Biochemist: The target is the bacterial toxin CcdB: MARFDVYVNPGSHAATTPYLLDVQSDLLDVLDSCMVIPLRSLEHFPKVKLPGRLTPVVTIKGQDFLLETPKMGAIPRRLLTMPVLSLRDMQPEITSALDFLFHGY

The starting binder is a nanobody, numbered sequentially: QVQLVESGGGLVQAGGSLRLSCAASGSVENIYKMGWYRQAPGKQRELVAAILSSGKTDYADSVKGRFTISRDNAKNTVYLQMNSLKPGDTAVYYCNLIQRTISFVGRYWGQGTQVTVSS

The predicted pose of the binder on its target:
């Protein structure tokens, strides 16, 4: 389990938001909670009125998703049980979205 | 608004080649990704190939080495060169475009073009 790992969303909105991205530092994996960003399906929502820099596009298993950075939240770590893939190779774009959210630059 | 016009589909014998084209028109600024998906009867639509604005490409494993995606930025047109075609490549091929602007992220689909590969 590592930062930028993607998990199946265990919550009730999984049909439209099937995945969660772990954005918490690996140095904090002792915490009971994990900070995650939802991945919203672009298959069901072809246009989303959020700034593009804030919302990177992610492809998982041939489908496109929007990383909804402003909807970041905490989930109990024990609920993150179904890993899918890692987005570590997208770290620059994800980090840019986080910087934009928190710093505006 | 973005419109996508596909061309180049048809009937071809196994081992043959086809070249698909997709031209984007309308409000075409800030194109993030263009690509091709396909859907065979009774199957889910799947990615075939995509090209990012950076030039980075992505291919389904089933088409690697046989298909090549390319883009003409001046014409906002993406091409799919399909070589060594197999009956399993038979599907409707759809052009897809993702636009990422300061105000929104939008996704657009073409009408689809039929590719039929006979044995």
């Amino acid at each position: 389990m590592a930062r930028f790992d993607v998990y199946v969303n265990p919550g009730s909105h999984a049909a439209t938001t099937p995945y969660l991205l772990d954005v918490q530092s690996d140095l904090l994996d002792v915490l009971d909670s994990c900070m995650v960003i939802p991945l919203r399906s672009l298959e069901h929502f072809p246009k989303v009125k959020l700034p593009g820099r804030l919302t990177p596009v992610v492809t998982i298993k041939g489908q496109d998703f929007l990383l909804e950075t402003p909807k970041m939240g905490a989930i109990p770590r024990r609920l993150l049980t179904m890993p899918v893939l890692s987005l570590r190779d997208m770290q620059p774009e994800i980090t840019s979205a986080l910087d934009f959210l928190f710093h505006g630059y | 608004q973005v419109q996508l016009v596909e061309s180049g589909g048809g009937l071809v014998q196994a081992g043959g080649s086809l070249r698909l084209s997709c031209a984007a028109s309308g409000s075409v600024e800030n194109i993030y990704k263009m690509g091709w998906y396909r859907q065979a009867p009774g199957k889910q639509r799947e990615l075939v190939a995509a090209i990012l604005s950076s030039g980075k490409t992505d291919y389904a494993d089933s088409v690697k080495g046989r298909f090549t995606i390319s883009r003409d930025n001046a014409k906002n047109t993406v091409y799919l060169q399909m070589n060594s075609l197999k009956p399993g490549d038979t599907a409707v091929y759809y052009c897809n475009l993702i636009q990422r602007t300061i105000s929104f992220v939008g996704r657009y689909w073409g009408q689809g073009t039929q590719v039929t590969v006979s044995s």

Structural biologist: Every structure and every change in binding discussed here is computed, not measured.

Biochemist: With glutamate in place of the binder's Phe104, is binding tightened or loosened?

Structural biologist: Seemingly neither, by the prediction. Both side chains at this CDR3 position rest against target Lys47. Glutamate adds a salt bridge to it, and binder residues 103 and 104 gain backbone hydrogen bonds to target Leu50. The extra contacts bring no clear benefit, so the starting sequence remains the working design.

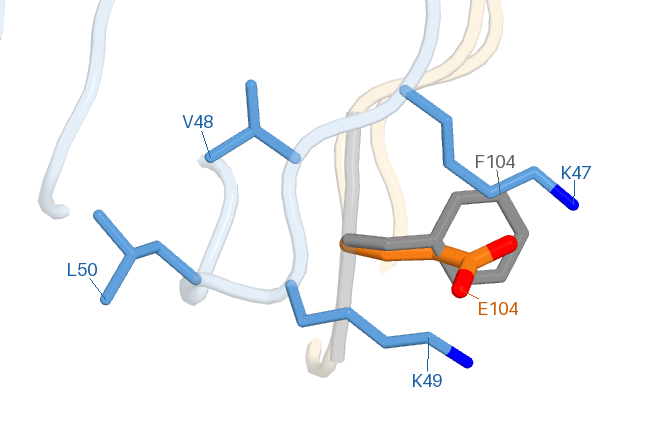
Glutamate (orange) in place of Phe104 (gray), with target residues Lys47 to Leu50 in blue. Dashes in these pictures mark polar contacts in a single prediction; the text follows the consensus of the predictions, so the two can differ.

Biochemist: Rate this combination: serine in place of Lys33, lysine in place of Asn96, tyrosine in place of Ile98 and asparagine in place of Arg107.

Structural biologist: Harmful, the model suggests. All four original residues meet target Asp64: Lys33 in CDR1 and Arg107 in CDR3 through salt bridges, Ile98 through packing, Asn96 only faintly. The new design has no reliable pose. Losing those contacts may matter, but no single mutation can be blamed.

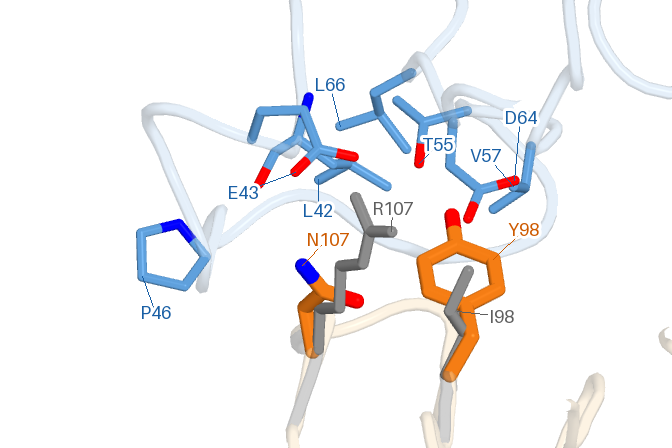
Asparagine in place of Arg107 and tyrosine in place of Ile98, overlaid on the earlier pose near target Glu43, Val57 and Asp64.

Biochemist: Say we engineer tryptophan in place of Arg107. Gain, loss, or no real change?

Structural biologist: A predicted loss. Arginine pairs with target Glu43 and Asp64 and lies against Leu42 and Pro46. With tryptophan, the binder's placement becomes uncertain. The large, rigid ring gives up the charge and perhaps fits poorly.

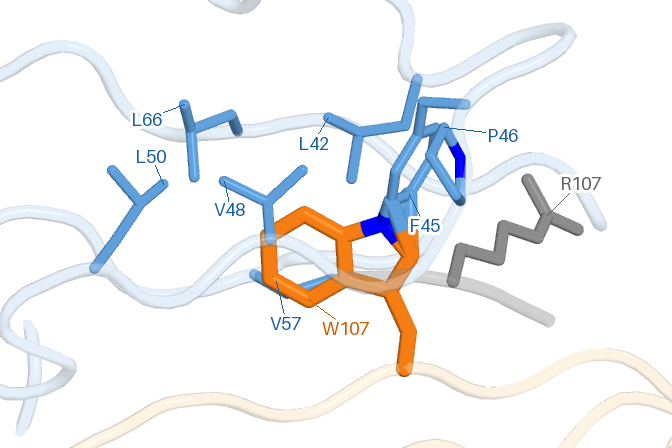
Tryptophan in place of Arg107, near target Leu42, Pro46 and Val48.

Biochemist: Tell me whether asparagine in place of Arg100, with threonine in place of Phe104, leaves binding better or worse than in the working design.

Structural biologist: Worse, as modelled. Arg100 in CDR3 bridges to target Glu93, hydrogen-bonds to the Gly52 backbone and touches Val57, while the binder's Phe104 covers target Lys47. Shorter side chains might not span these surfaces, though there is no dependable pose to confirm it.

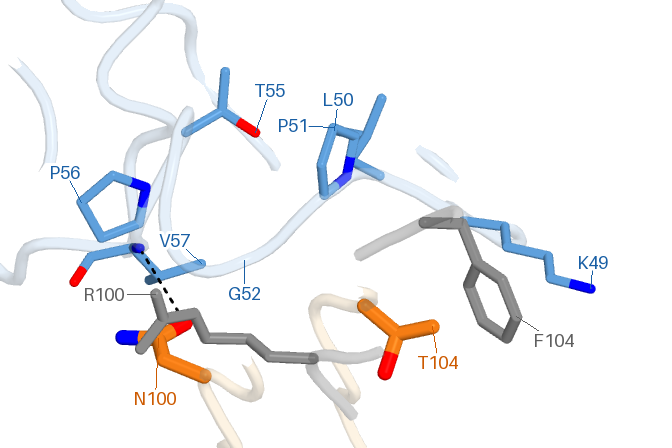
Asparagine in place of Arg100 and threonine in place of Phe104, near target Leu50, Gly52 and Val57.

Biochemist: Take tyrosine in place of Lys33, phenylalanine in place of Arg100, leucine in place of Thr101 and alanine in place of Ile102. Do they tighten or loosen the complex?

Structural biologist: They loosen the modelled complex. In the working design, Lys33 bonds to target Thr59 and Asp64, Arg100 pairs with target Glu93, Thr101 shares a backbone hydrogen bond with target Gly52, and Ile102 hardly makes contact. Removing two positive charges that face acidic residues is a possible cause, but the new contacts cannot be read with confidence.

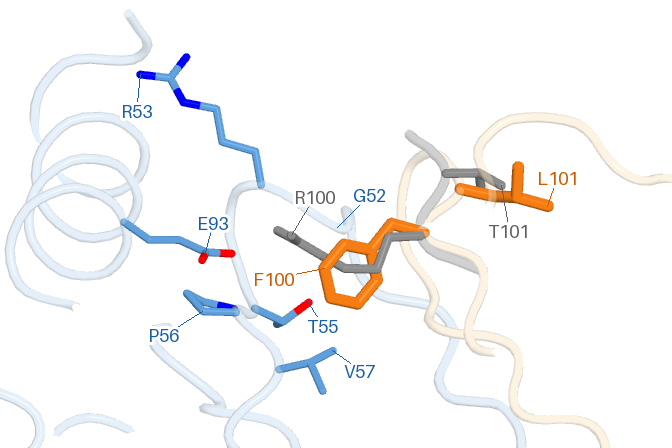
Phenylalanine in place of Arg100 and leucine in place of Thr101, overlaid on the earlier pose near target Gly52, Val57 and Glu93.

Biochemist: Is leucine in place of Ser103, with proline in place of Val105, an upgrade or a downgrade?

Structural biologist: A predicted downgrade. Ser103 only brushes the target, but Val105 sits against target Leu66 and makes a backbone hydrogen bond with target Val48. Proline has no amide hydrogen and restricts the backbone, so it may disturb this pairing between CDR3 and the target loop. That is an inference, since the mutations come together and the pose is unsettled.

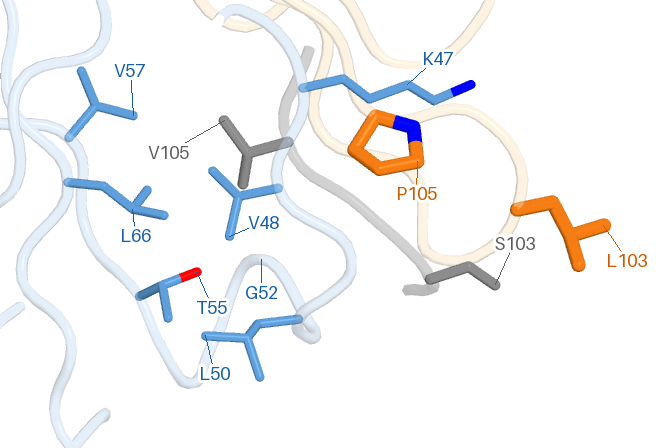
Proline in place of Val105 and leucine in place of Ser103, overlaid on the earlier pose near target Val48, Leu50 and Leu66.

Biochemist: With isoleucine in place of Leu52 and glutamate in place of Ile102, is binding tightened or loosened?

Structural biologist: Tightened, by the look of the model, and both enter the working design. The contacts explain little. Binder position 52, in CDR2, has no lasting contact either way, and position 102 still only grazes target Pro51 and Gly52. The binder's Ser103 gains a backbone hydrogen bond to target Leu50, but that bond also appears in the first design without benefit.

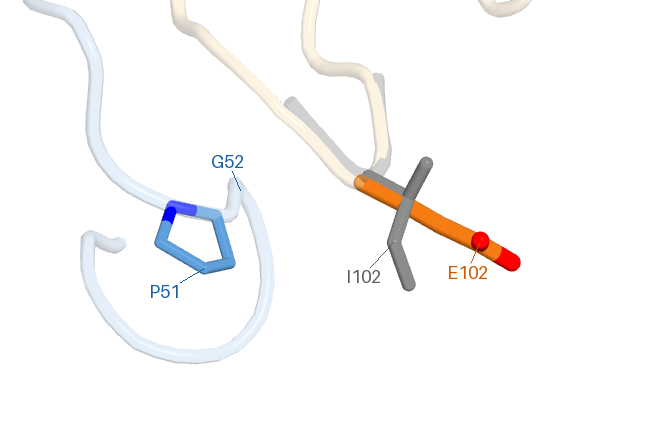
Glutamate in place of Ile102, near target Pro51 and Gly52.

Biochemist: How would you rate glutamate in place of Ile98?

Structural biologist: Very harmful, according to the prediction. This CDR3 isoleucine rests on the target's strand residues Val57 and Asp64. Glutamate would replace a hydrophobic contact with a negative charge beside an aspartate, a plausible reason why no convincing pose emerges.

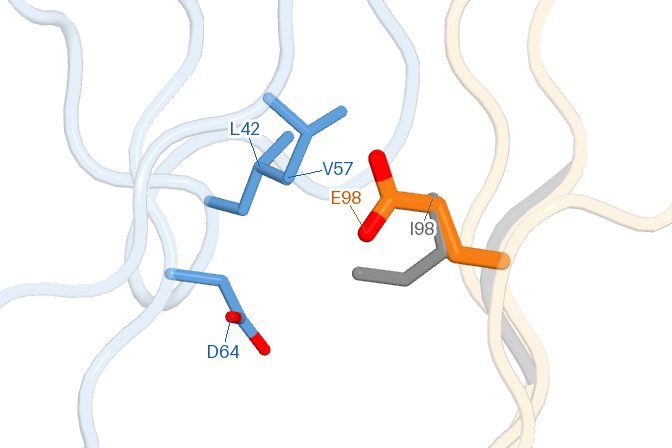
Glutamate in place of Ile98, overlaid on the earlier pose near target Leu42, Val57 and Asp64.

Biochemist: Suppose we put leucine in place of Arg107. Gain, loss, or no real change?

Structural biologist: A large predicted gain, and leucine joins the working design. The salt bridges to target Glu43 and Asp64 go, but leucine nestles against target Leu42, Glu43 and Pro46, keeps the backbone bond to Pro46 and adds one from its backbone to Lys47. The binder's Phe104 and Tyr108 also pick up contacts with target Val48 and Lys47, respectively. Despite the nearby acids, this spot seems to prefer a compact hydrophobic side chain to a positive charge.

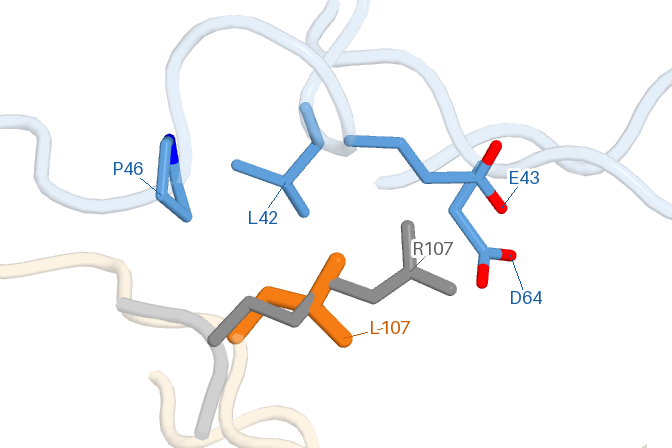
Leucine in place of Arg107, near target Leu42, Glu43, Pro46 and Asp64.

Biochemist: Consider arginine in place of Lys33, aspartate in place of Glu102, glutamate in place of Ser103 and tyrosine in place of Phe104. Better or worse than the working design?

Structural biologist: Worse, as computed. Arginine keeps lysine's bonds to target Thr59 and Asp64, position 102 stays marginal, and positions 103 and 104 keep their backbone bonds to target Leu50. But tyrosine lacks phenylalanine's contact with target Val48, the binder's Leu47 leaves target Gly62, and Leu107 and Tyr108 lose their contacts with target Lys47. These scattered losses may add up, though none can be traced to one mutation.

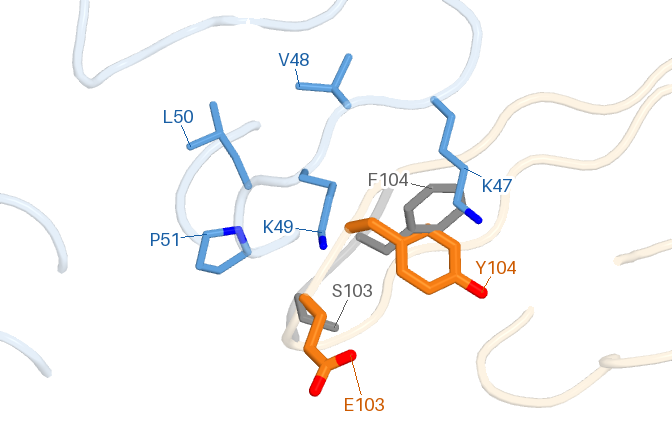
Tyrosine in place of Phe104 and glutamate in place of Ser103, along target Lys47 to Pro51.

Biochemist: What about methionine in place of Asp58, glutamate in place of both Ser103 and Phe104, and asparagine in place of Gly106: upgrade or downgrade?

Structural biologist: An upgrade in predicted binding, and all four are carried forward. Met58 in CDR2 reaches target Thr59, where aspartate has no stable contact, and Asn106 leans on target Lys47, which glycine only skims. Both glutamates preserve the backbone bonds to target Leu50, although position 104 stops packing against target Lys47 and Val48, and Leu107 loses its bond to that lysine. The new packing may outweigh the losses, but the credit belongs to the set.

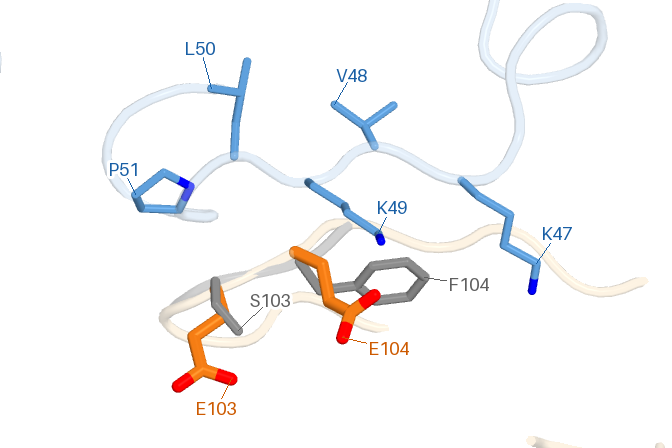
Glutamate in place of both Phe104 and Ser103, along target Lys47 to Pro51.

Biochemist: With serine in place of Ile98, glutamine in place of Arg100, serine in place of Thr101 and phenylalanine in place of Leu107, is binding tightened or loosened?

Structural biologist: Greatly loosened, in the model. The original residues cover much of the site: Ile98 on target Val57 and Asp64, Arg100 and Thr101 at target Gly52, and Leu107 on target Leu42, Glu43 and Pro46. The new design cannot be placed reliably, perhaps because several anchors change at once.

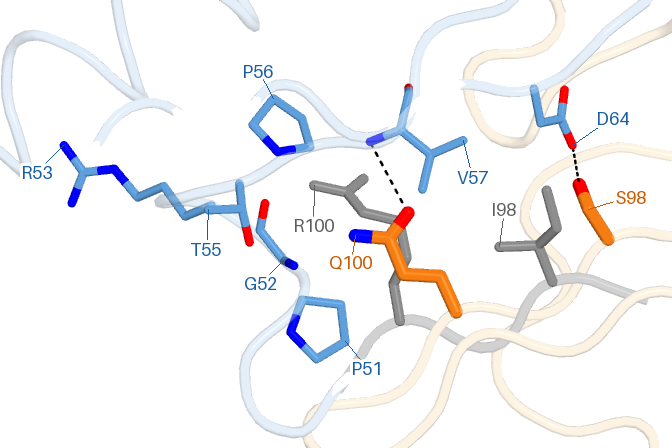
Glutamine in place of Arg100 and serine in place of Ile98, near target Gly52, Val57 and Asp64.

Biochemist: Rate asparagine in place of Leu107.

Structural biologist: Predicted to be very harmful. Asparagine keeps the backbone bond and packing with target Pro46 but loses target Leu42 and Glu43. A new salt bridge from the binder's Glu104 to target Lys47 does not compensate. As a lone mutation, it supports the idea that leucine's hydrophobic packing matters here.

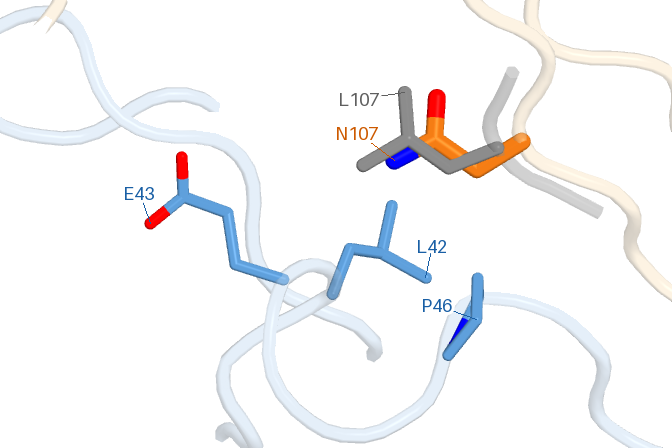
Asparagine in place of Leu107, near target Leu42, Glu43 and Pro46.

Biochemist: Say we introduce phenylalanine in place of Ile98, glycine in place of Glu103, serine in place of Glu104 and tyrosine in place of Leu107. Gain, loss, or neither?

Structural biologist: A large computed loss, and the binder shifts on the target. Phe98 still touches target Val57 and Asp64, but Tyr107 leaves leucine's patch for target Asp64, and positions 103 and 104 move their backbone bonds from target Leu50 to Val48. The binder's Lys33, Tyr37 and Arg100 lose their original hydrogen bonds while other bonds form. The bulkier rings or the flexible glycine might put CDR3 out of register.

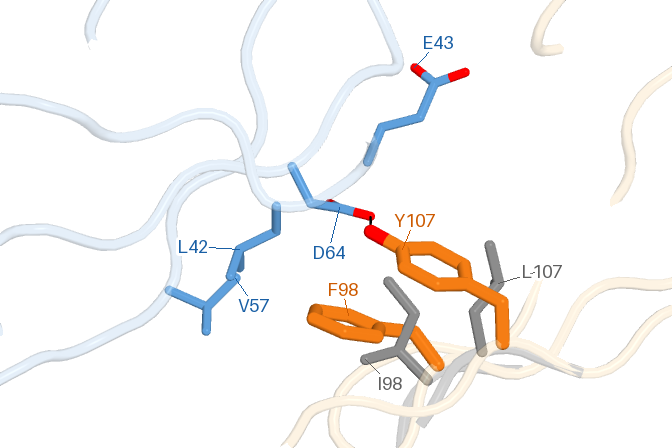
Tyrosine in place of Leu107 and phenylalanine in place of Ile98, with the old binder overlaid on the new pose near target Leu42, Glu43, Val57 and Asp64.

Biochemist: Is binding better or worse with methionine in place of Arg100, tyrosine in place of Glu104, alanine in place of Asn106 and glutamine in place of Leu107?

Structural biologist: Worse, by the prediction. Met100 lies on target Gly52, Pro56 and Val57 without arginine's polar bonds, and Tyr104 and Ala106 both touch target Lys47. Gln107 gains a hydrogen bond to target Asp64 but loses target Leu42 and Glu43. That resembles asparagine at the same position, making it a suspect, though this design does not isolate it.

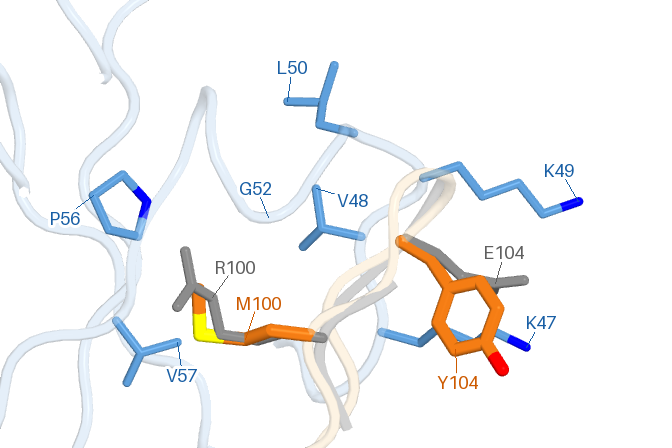
Methionine in place of Arg100 and tyrosine in place of Glu104, near target Lys47, Leu50, Gly52 and Val57.

Biochemist: In the model, does asparagine in place of Ser54 tighten or loosen the complex?

Structural biologist: Neither; modelled binding is about the same. Neither residue at this CDR2 position makes a consistent contact with the target, and the working design keeps serine.

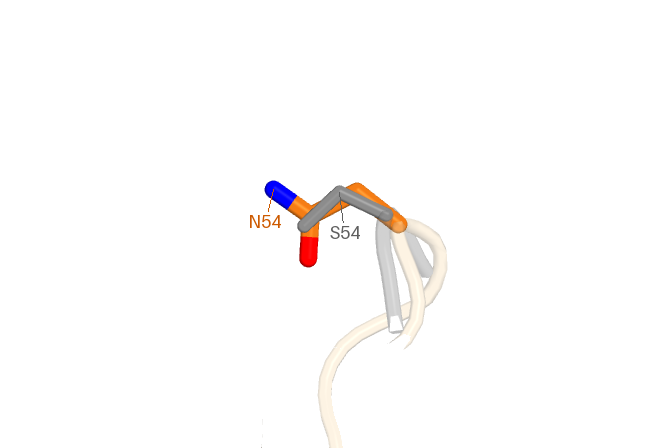
Asparagine in place of Ser54, with no target residue close enough to be drawn.

Biochemist: Is methionine in place of Arg100, on its own, an upgrade or a downgrade?

Structural biologist: A sideways move in predicted binding, so arginine stays. Methionine gives up the salt bridge to target Glu93 and the hydrogen bond to target Gly52, yet still lies against Gly52 and Val57. A long side chain's packing may therefore count for more here than its charge.

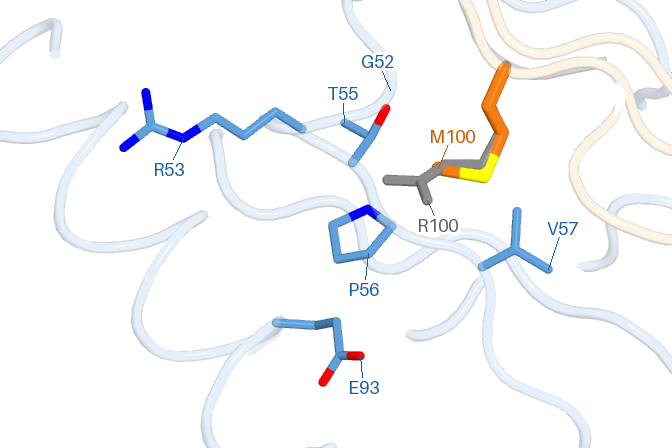
Methionine in place of Arg100, near target Gly52, Val57 and Glu93.

Biochemist: Which design is best overall?

Structural biologist: The one carrying Ile52, Met58, Glu102, Glu103, Glu104, Asn106 and Leu107, which is predicted to bind far better than the start: QVQLVESGGGLVQAGGSLRLSCAASGSVENIYKMGWYRQAPGKQRELVAAIISSGKTMYADSVKGRFTISRDNAKNTVYLQMNSLKPGDTAVYYCNLIQRTEEEVNLYWGQGTQVTVSS

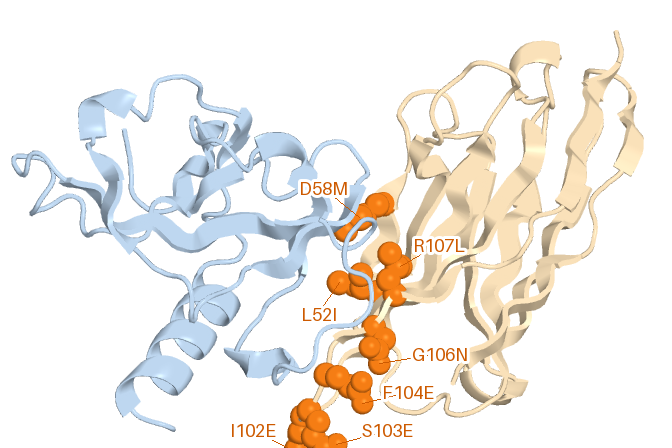
The final complex, with the target pale blue, the binder pale orange and the side chains that differ from the start as orange spheres.

Biochemist: So what does this target want from a binder?

Structural biologist: The predictions favor a CDR3 whose backbone pairs with target Pro46, Val48, Leu50 and Gly52, supported by aliphatic side chains. The clearest preference is leucine at binder position 107, against target Leu42, Glu43 and Pro46. Ile98 covers target Val57 and Asp64, Val105 covers target Leu66, and position 100 does about equally well with arginine or methionine.

Outside that loop, the favored design keeps Tyr32 on target Val57, Lys33 and framework Tyr37 bonded to target Asp64, and framework Leu47 on target Gly62. Glutamates are accommodated at binder positions 102 to 104, and Met58 and Asn106 add packing, though these help only as parts of combinations so far as the designs show.

The predictions argue against a negative charge at 98, against tryptophan or a small polar residue at 107 and, less certainly, against proline at 105. They also give no reason to trade close packing for an extra salt bridge.